The starting design is a 75-residue minibinder that rests its first and third helices against the target, a bacterial polymerase nucleotidyl transferase domain-containing protein.

Target sequence: MTSALALSPKEKLTVATLLKEFVPDKEVWVFGSRAKGTAKPYSDLDLAIIGEEPLPLLVRVGLEEAFSSSLLPWKVDVLDWATTDAVFRDLIQKDHIVIQTPLENIR

Starting binder: QYGRLTQREFFYVTVEMLLRARAIGTLRAVEETKQEGRAAYEQQKGYFSPKARRMARSDLNSLLVDLDALERELQ

Co-folded model of the target and the binder:
Amino acid sequence: MTSALALSPKEKLTVATLLKEFVPDKEVWVFGSRAKGTAKPYSDLDLAIIGEEPLPLLVRVGLEEAFSSSLLPWKVDVLDWATTDAVFRDLIQKDHIVIQTPLENIR
Amino acid sequence: QYGRLTQREFFYVTVEMLLRARAIGTLRAVEETKQEGRAAYEQQKGYFSPKARRMARSDLNSLLVDLDALERELQ
């Protein structure tokens, strides 16, 4: 993980733990100010869940509520890549940081 | 029907729309909910920043996908 995200080790662990719990098989990108290096201490963490198959709304609400119930001091916004328009996808691709890759099965 | 919403509030509205449509469980409720979701987005989109508008559009699309799946289940 890069220090460009401006996240403490505890914050990184919290984010990683929740993403692994809810979307362990998905690649996840940070976009927005934290990916561009322009974040302030209170800036949102903007996450894109990468994939072509849409996430069910109830999975998304579960993840959003888990972040909201956490001790993270800022908001986490979750975007479903599969339902994101091409213009926004292009903007995100230009400035993103990968924070989760899908786990490979262990034999 | 709604006052001015933030994008996050709009997202929770889409979740409530889906849950209500599932609870009613009819093709009519599904169709009415799709129209309600579209209308809510159109009513609200001008209040959002460009980023928030794009996120809310993605939220609407997610609702429509889940409602299409419910529709197929009911047929």

Binder helix 1 covers a hydrophobic patch formed by target Leu57, Leu58 and Val61. Helix 3 also touches target Leu57, and extends past target Thr83 to Phe88 and nearby aspartates. All structures and binding outcomes here are computed, and none has been measured. Each mutant is made from, and compared with, the incumbent, the best binder so far.

## Positions 15 and 54

Q: Binder Val15 touches target Val61, while binder Arg54 pairs with target Asp85 and lies against Val87 and Phe88. What follows from isoleucine in place of Val15 and lysine in place of Arg54?

A: Predicted affinity is lower. The isoleucine adds target Leu57, but the lysine keeps only Phe88. Its lost contacts may outweigh the gain, though neither mutation is tested alone.

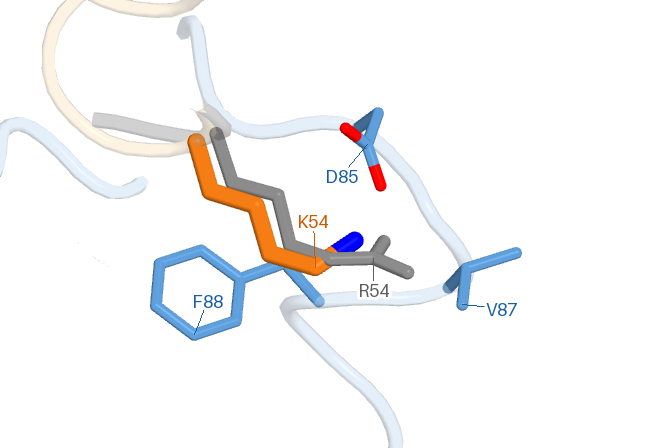
Lysine (orange) in place of Arg54 (gray), with target Asp85, Val87 and Phe88 (blue). Here and below, any dashes link polar atoms that lie close in one sampled model; the discussion ignores those that don't recur across predictions.

## Positions 55 and 66

Q: Binder Met55 contacts target Asp77 and Phe88, and binder Asp66 hydrogen-bonds to the backbone of target Leu57. What about glutamate in place of Met55 and serine in place of Asp66?

A: The pair is predicted to impair binding severely. No reliable bound structure emerges, perhaps because glutamate brings negative charge beside target Asp77.

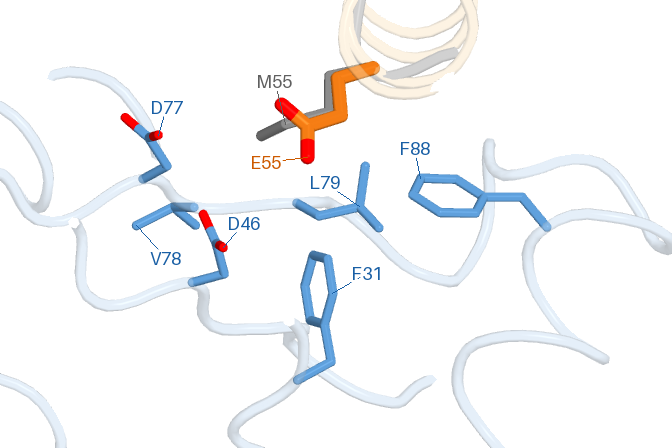
Glutamate in place of Met55, near target Asp46, Asp77 and Phe88.

## Position 12

Q: Binder Tyr12 lies against target Val61 and Glu65. How does leucine in place of Tyr12 fare?

A: It is predicted to diminish binding. Leucine only grazes target Val61, and binder Arg8 loses its bonds to target Val76 and Asp77, so the cost may be partly indirect.

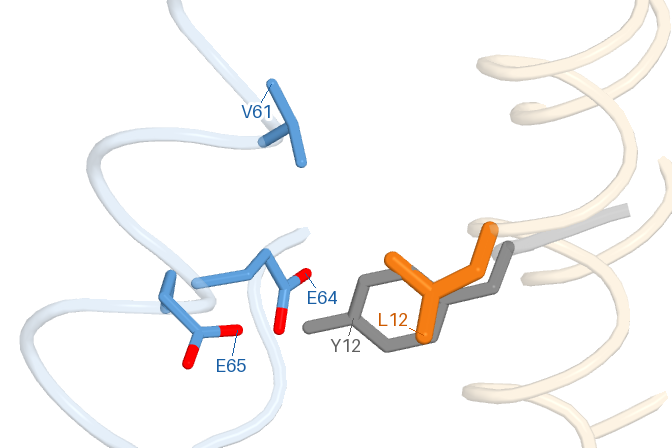
Leucine in place of Tyr12, near target Val61, Glu64 and Glu65.

## Positions 58 and 62

Q: Binder Ser58 and Ser62 both hydrogen-bond to target Thr83, and also contact target Asp80 and Leu57, respectively. What happens with aspartate in place of each?

A: Predicted affinity is far lower, and the mutant cannot be placed with confidence. Two carboxylates may be costly to bury near target Asp80.

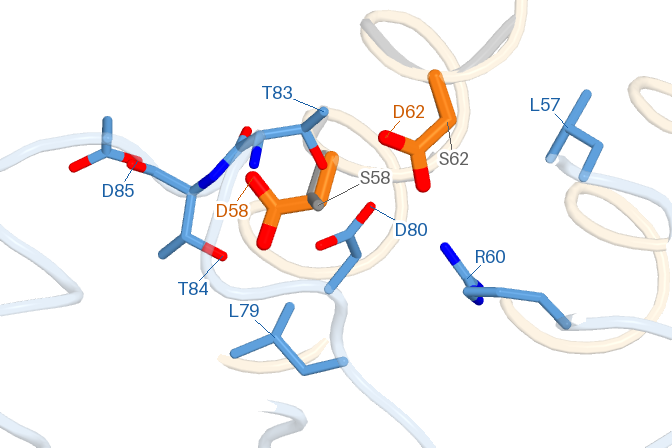
Aspartates in place of Ser58 and Ser62, overlaid on the incumbent's pose near target Leu57, Asp80 and Thr83.

## Positions 15 and 19

Q: Binder Val15 and Leu19 cover target Val61 and Leu58. What about glutamine in place of Val15 and lysine in place of Leu19?

A: This is predicted to be strongly deleterious. No dependable complex results, probably because polar side chains suit this hydrophobic patch poorly.

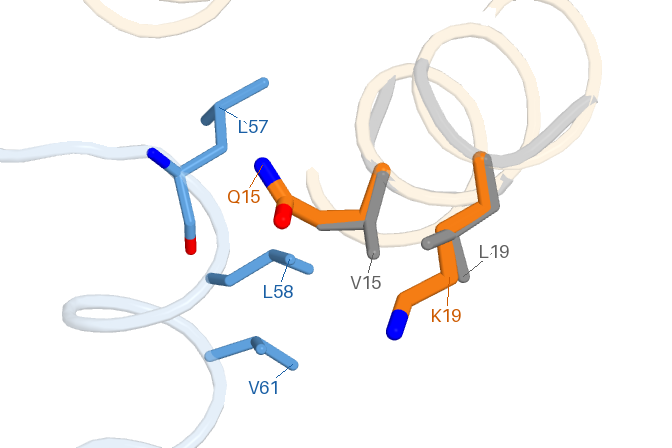
Glutamine in place of Val15 and lysine in place of Leu19, overlaid on the incumbent's pose near target Leu57, Leu58 and Val61.

## Positions 58 and 63

Q: Binder Ser58 bonds to target Asp80 and Thr83, and binder Leu63 touches target Leu57. What comes of aspartate in place of Ser58 and phenylalanine in place of Leu63?

A: Predicted affinity is much lower, and the binding geometry is uncertain. Both mutants with aspartate at 58 fare badly, which casts suspicion on it, although the bulky ring could contribute.

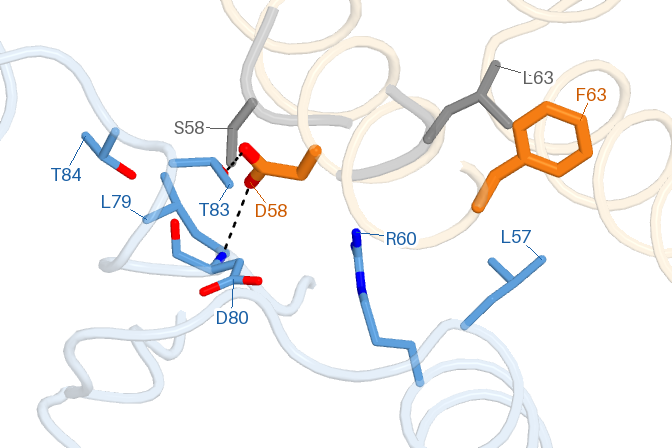
Aspartate in place of Ser58 and phenylalanine in place of Leu63, near target Leu57, Asp80 and Thr83.

## Position 8

Q: Binder Arg8 forms salt bridges with target Glu64 and Asp77 and bonds to the Val76 backbone. What does methionine in place of Arg8 do?

A: It is predicted to impair binding. Methionine merely brushes target Glu64, suggesting that this acidic spot needs a positively charged hydrogen-bond donor.

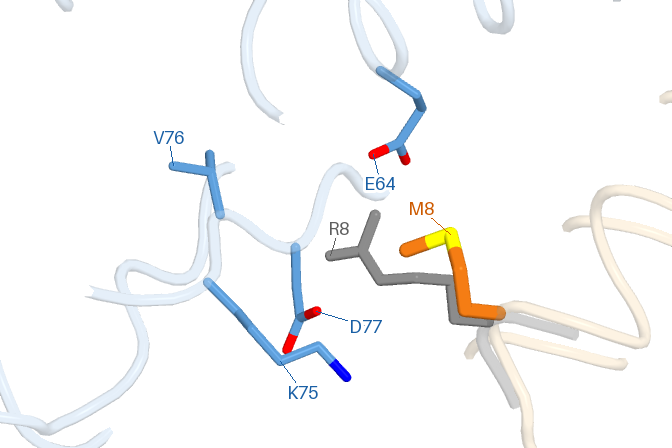
Methionine in place of Arg8, near target Glu64, Val76 and Asp77.

## Position 51

Q: Binder Lys51 forms a salt bridge with target Asp46. What about glycine in place of Lys51?

A: This single mutation is predicted to diminish binding sharply. Glycine makes no lasting target contact. The missing charge pair probably matters, and glycine may also loosen the helix.

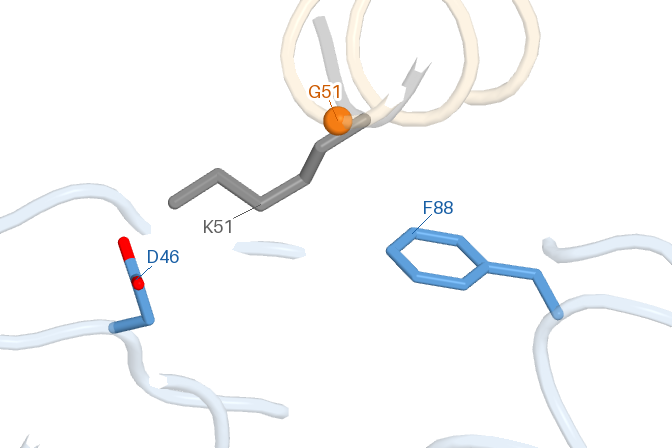
Glycine in place of Lys51, near target Asp46 and Phe88.

## Positions 17 and 57

Q: Binder Met17 and Arg57 make no sustained target contact. What follows from phenylalanine in place of Met17 and glycine in place of Arg57?

A: The pair is predicted to improve binding, and this mutant replaces the starting design as the incumbent. Neither new residue engages the target, and binder Tyr12 loses its contacts, so the interface does not explain the gain.

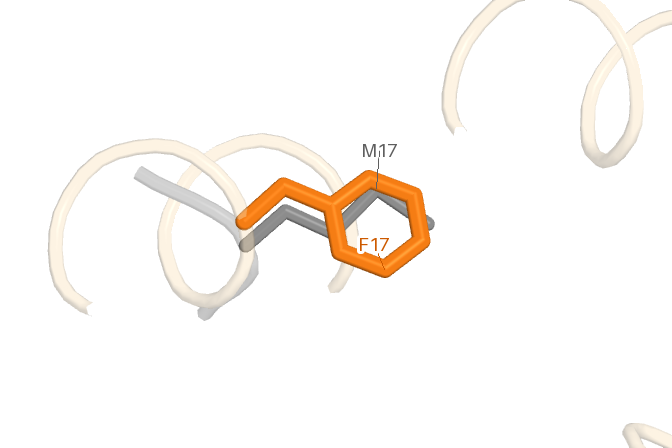
Phenylalanine in place of Met17, with no target residue near enough to draw.

## Positions 54 and 55

Q: Binder Arg54 contacts target Asp85, Val87 and Phe88, while binder Met55 now lies along target Asp77, Val78 and Leu79. What about serine in place of Arg54 and asparagine in place of Met55?

A: Predicted affinity is far lower, with no trustworthy bound arrangement. These short polar side chains probably leave the target's hydrophobic surface uncovered.

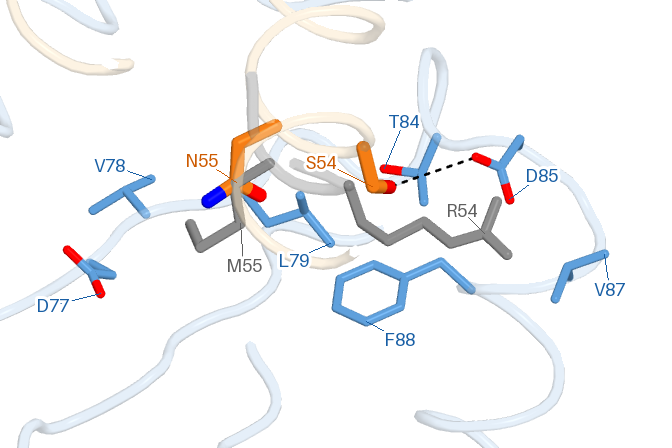
Serine in place of Arg54 and asparagine in place of Met55, near target Leu79, Asp85 and Phe88.

## Position 66

Q: Binder Asp66 hydrogen-bonds to the backbone of target Leu57. How does glutamate in place of Asp66 fare?

A: It is predicted to be neutral and is not carried forward. Glutamate keeps the bond and touches the same leucine, suggesting that either carboxylate serves.

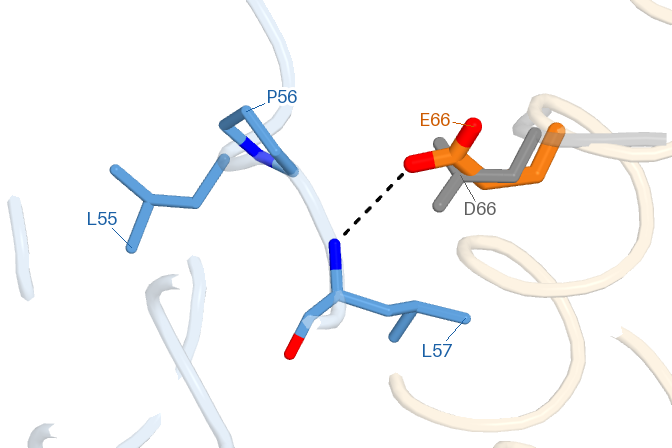
Glutamate in place of Asp66, near target Leu55, Pro56 and Leu57.

## Position 15

Q: Binder Val15 sits against target Val61. What happens with proline in place of Val15?

A: It is predicted to be highly deleterious. Proline touches target Leu57 instead. Lacking a backbone amide hydrogen, it may also distort helix 1.

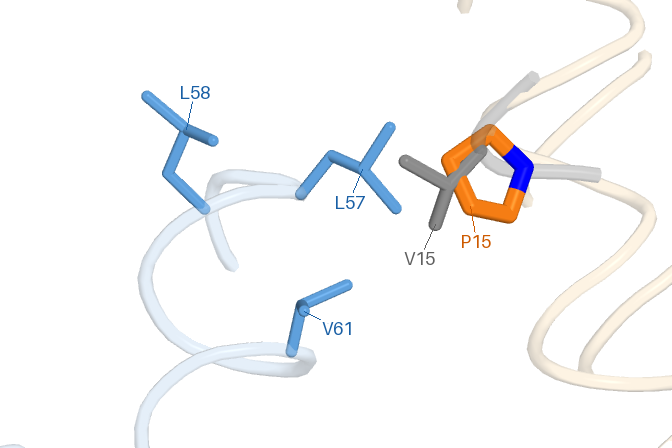
Proline in place of Val15, near target Leu57, Leu58 and Val61.

## Positions 11 and 59

Q: Binder Phe11 nestles among target Leu57, Arg60, Val61 and Glu64, and binder Asp59 pairs with that arginine. What about tryptophan in place of Phe11 and tyrosine in place of Asp59?

A: Predicted affinity is lower. Tryptophan keeps only target Glu64, while tyrosine takes over the phenylalanine's four partners without the salt bridge. The two large rings seem to compete for one site.

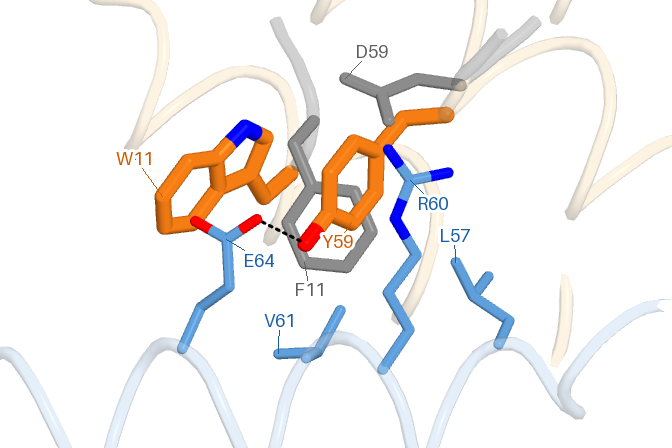
Tryptophan in place of Phe11 and tyrosine in place of Asp59, near target Leu57, Arg60, Val61 and Glu64.

## Position 7

Q: Binder Gln7 only skims target Asp77. What does arginine in place of Gln7 do?

A: It is predicted to boost binding and joins the incumbent. Arginine forms a salt bridge with target Asp77 and bonds to the Val78 backbone, apparently outweighing the like charge of nearby target Arg60.

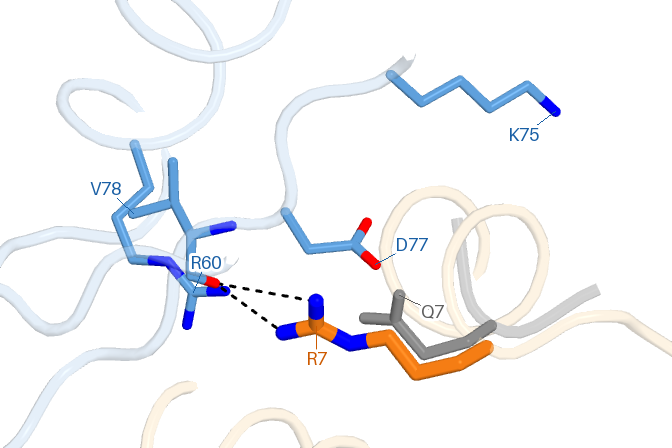
Arginine in place of Gln7, near target Arg60, Asp77 and Val78.

## Positions 7 and 61

Q: Binder Arg7 engages target Asp77 and Val78, and binder Asn61 bonds to the backbone of target Thr83. What comes of glutamate in place of each?

A: Together they are predicted to impair binding greatly. Binder Glu7 faces the like charge of target Asp77, and binder Glu61 touches target Thr83 without the hydrogen bond. Repulsion and lost bonds may both contribute.

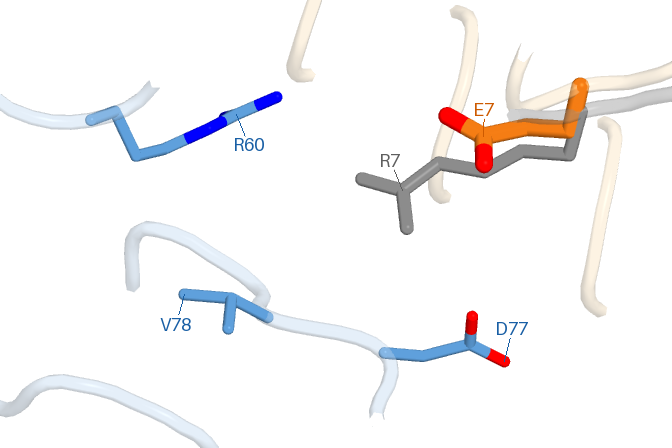
Glutamate in place of Arg7, near target Arg60, Asp77 and Val78.

## Positions 54 and 58

Q: Binder Arg54 pairs with target Asp85 and covers Val87 and Phe88, while binder Ser58 bonds to target Asp80 and Thr83. What about histidine in place of Arg54 and alanine in place of Ser58?

A: Predicted affinity is higher, and both mutations are kept. Histidine hydrogen-bonds to target Asp85 and still covers Val87 and Phe88. Alanine retains the backbone bond to target Thr83 and touches Thr84. Close fit may matter more here than charge or a hydroxyl, but neither mutation can be credited alone.

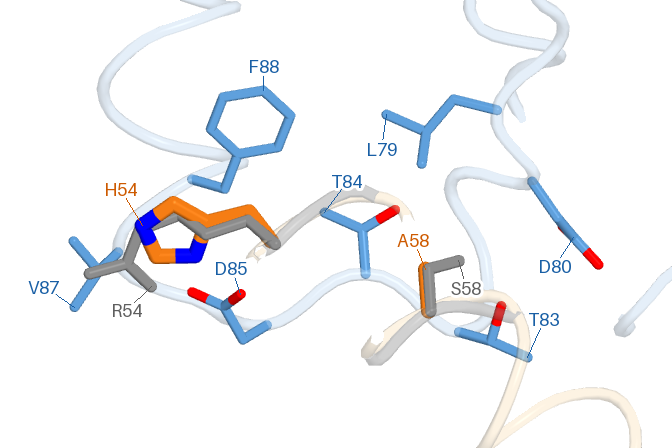
Histidine in place of Arg54 and alanine in place of Ser58, near target Thr83, Thr84, Asp85, Val87 and Phe88.

## What the target favors

That last mutant is the best overall, with predicted affinity far higher than the starting design's. It carries arginine in place of Gln7, phenylalanine in place of Met17, histidine in place of Arg54, glycine in place of Arg57 and alanine in place of Ser58.

Final binder: QYGRLTRREFFYVTVEFLLRARAIGTLRAVEETKQEGRAAYEQQKGYFSPKARHMAGADLNSLLVDLDALERELQ

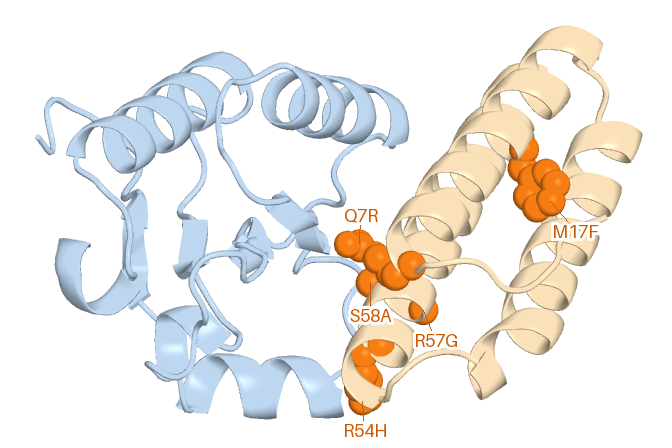
The final complex, with the target pale blue, the binder pale orange and the mutated side chains as orange spheres.

The predictions favor hydrophobic cover for target Leu57, Leu58 and Val61, supplied by binder Phe11, Val15, Leu18, Leu19 and Leu63. Around target Phe88, they favor a nonpolar residue such as methionine at binder position 55, and a side chain at 54 that reaches target Val87 while bonding to Asp85.

They also favor arginines at binder positions 7 and 8 near target Asp77, lysine at 51 opposite target Asp46, and small uncharged residues at 58 and 62 beside target Thr83. Binder carboxylates at 59 and 66 meet target Arg60 and the Leu57 backbone, respectively.

The predictions argue against acidic side chains beside the target's aspartates, polar replacements over its hydrophobic patches, large rings at both 11 and 59, proline at 15 and glycine at 51.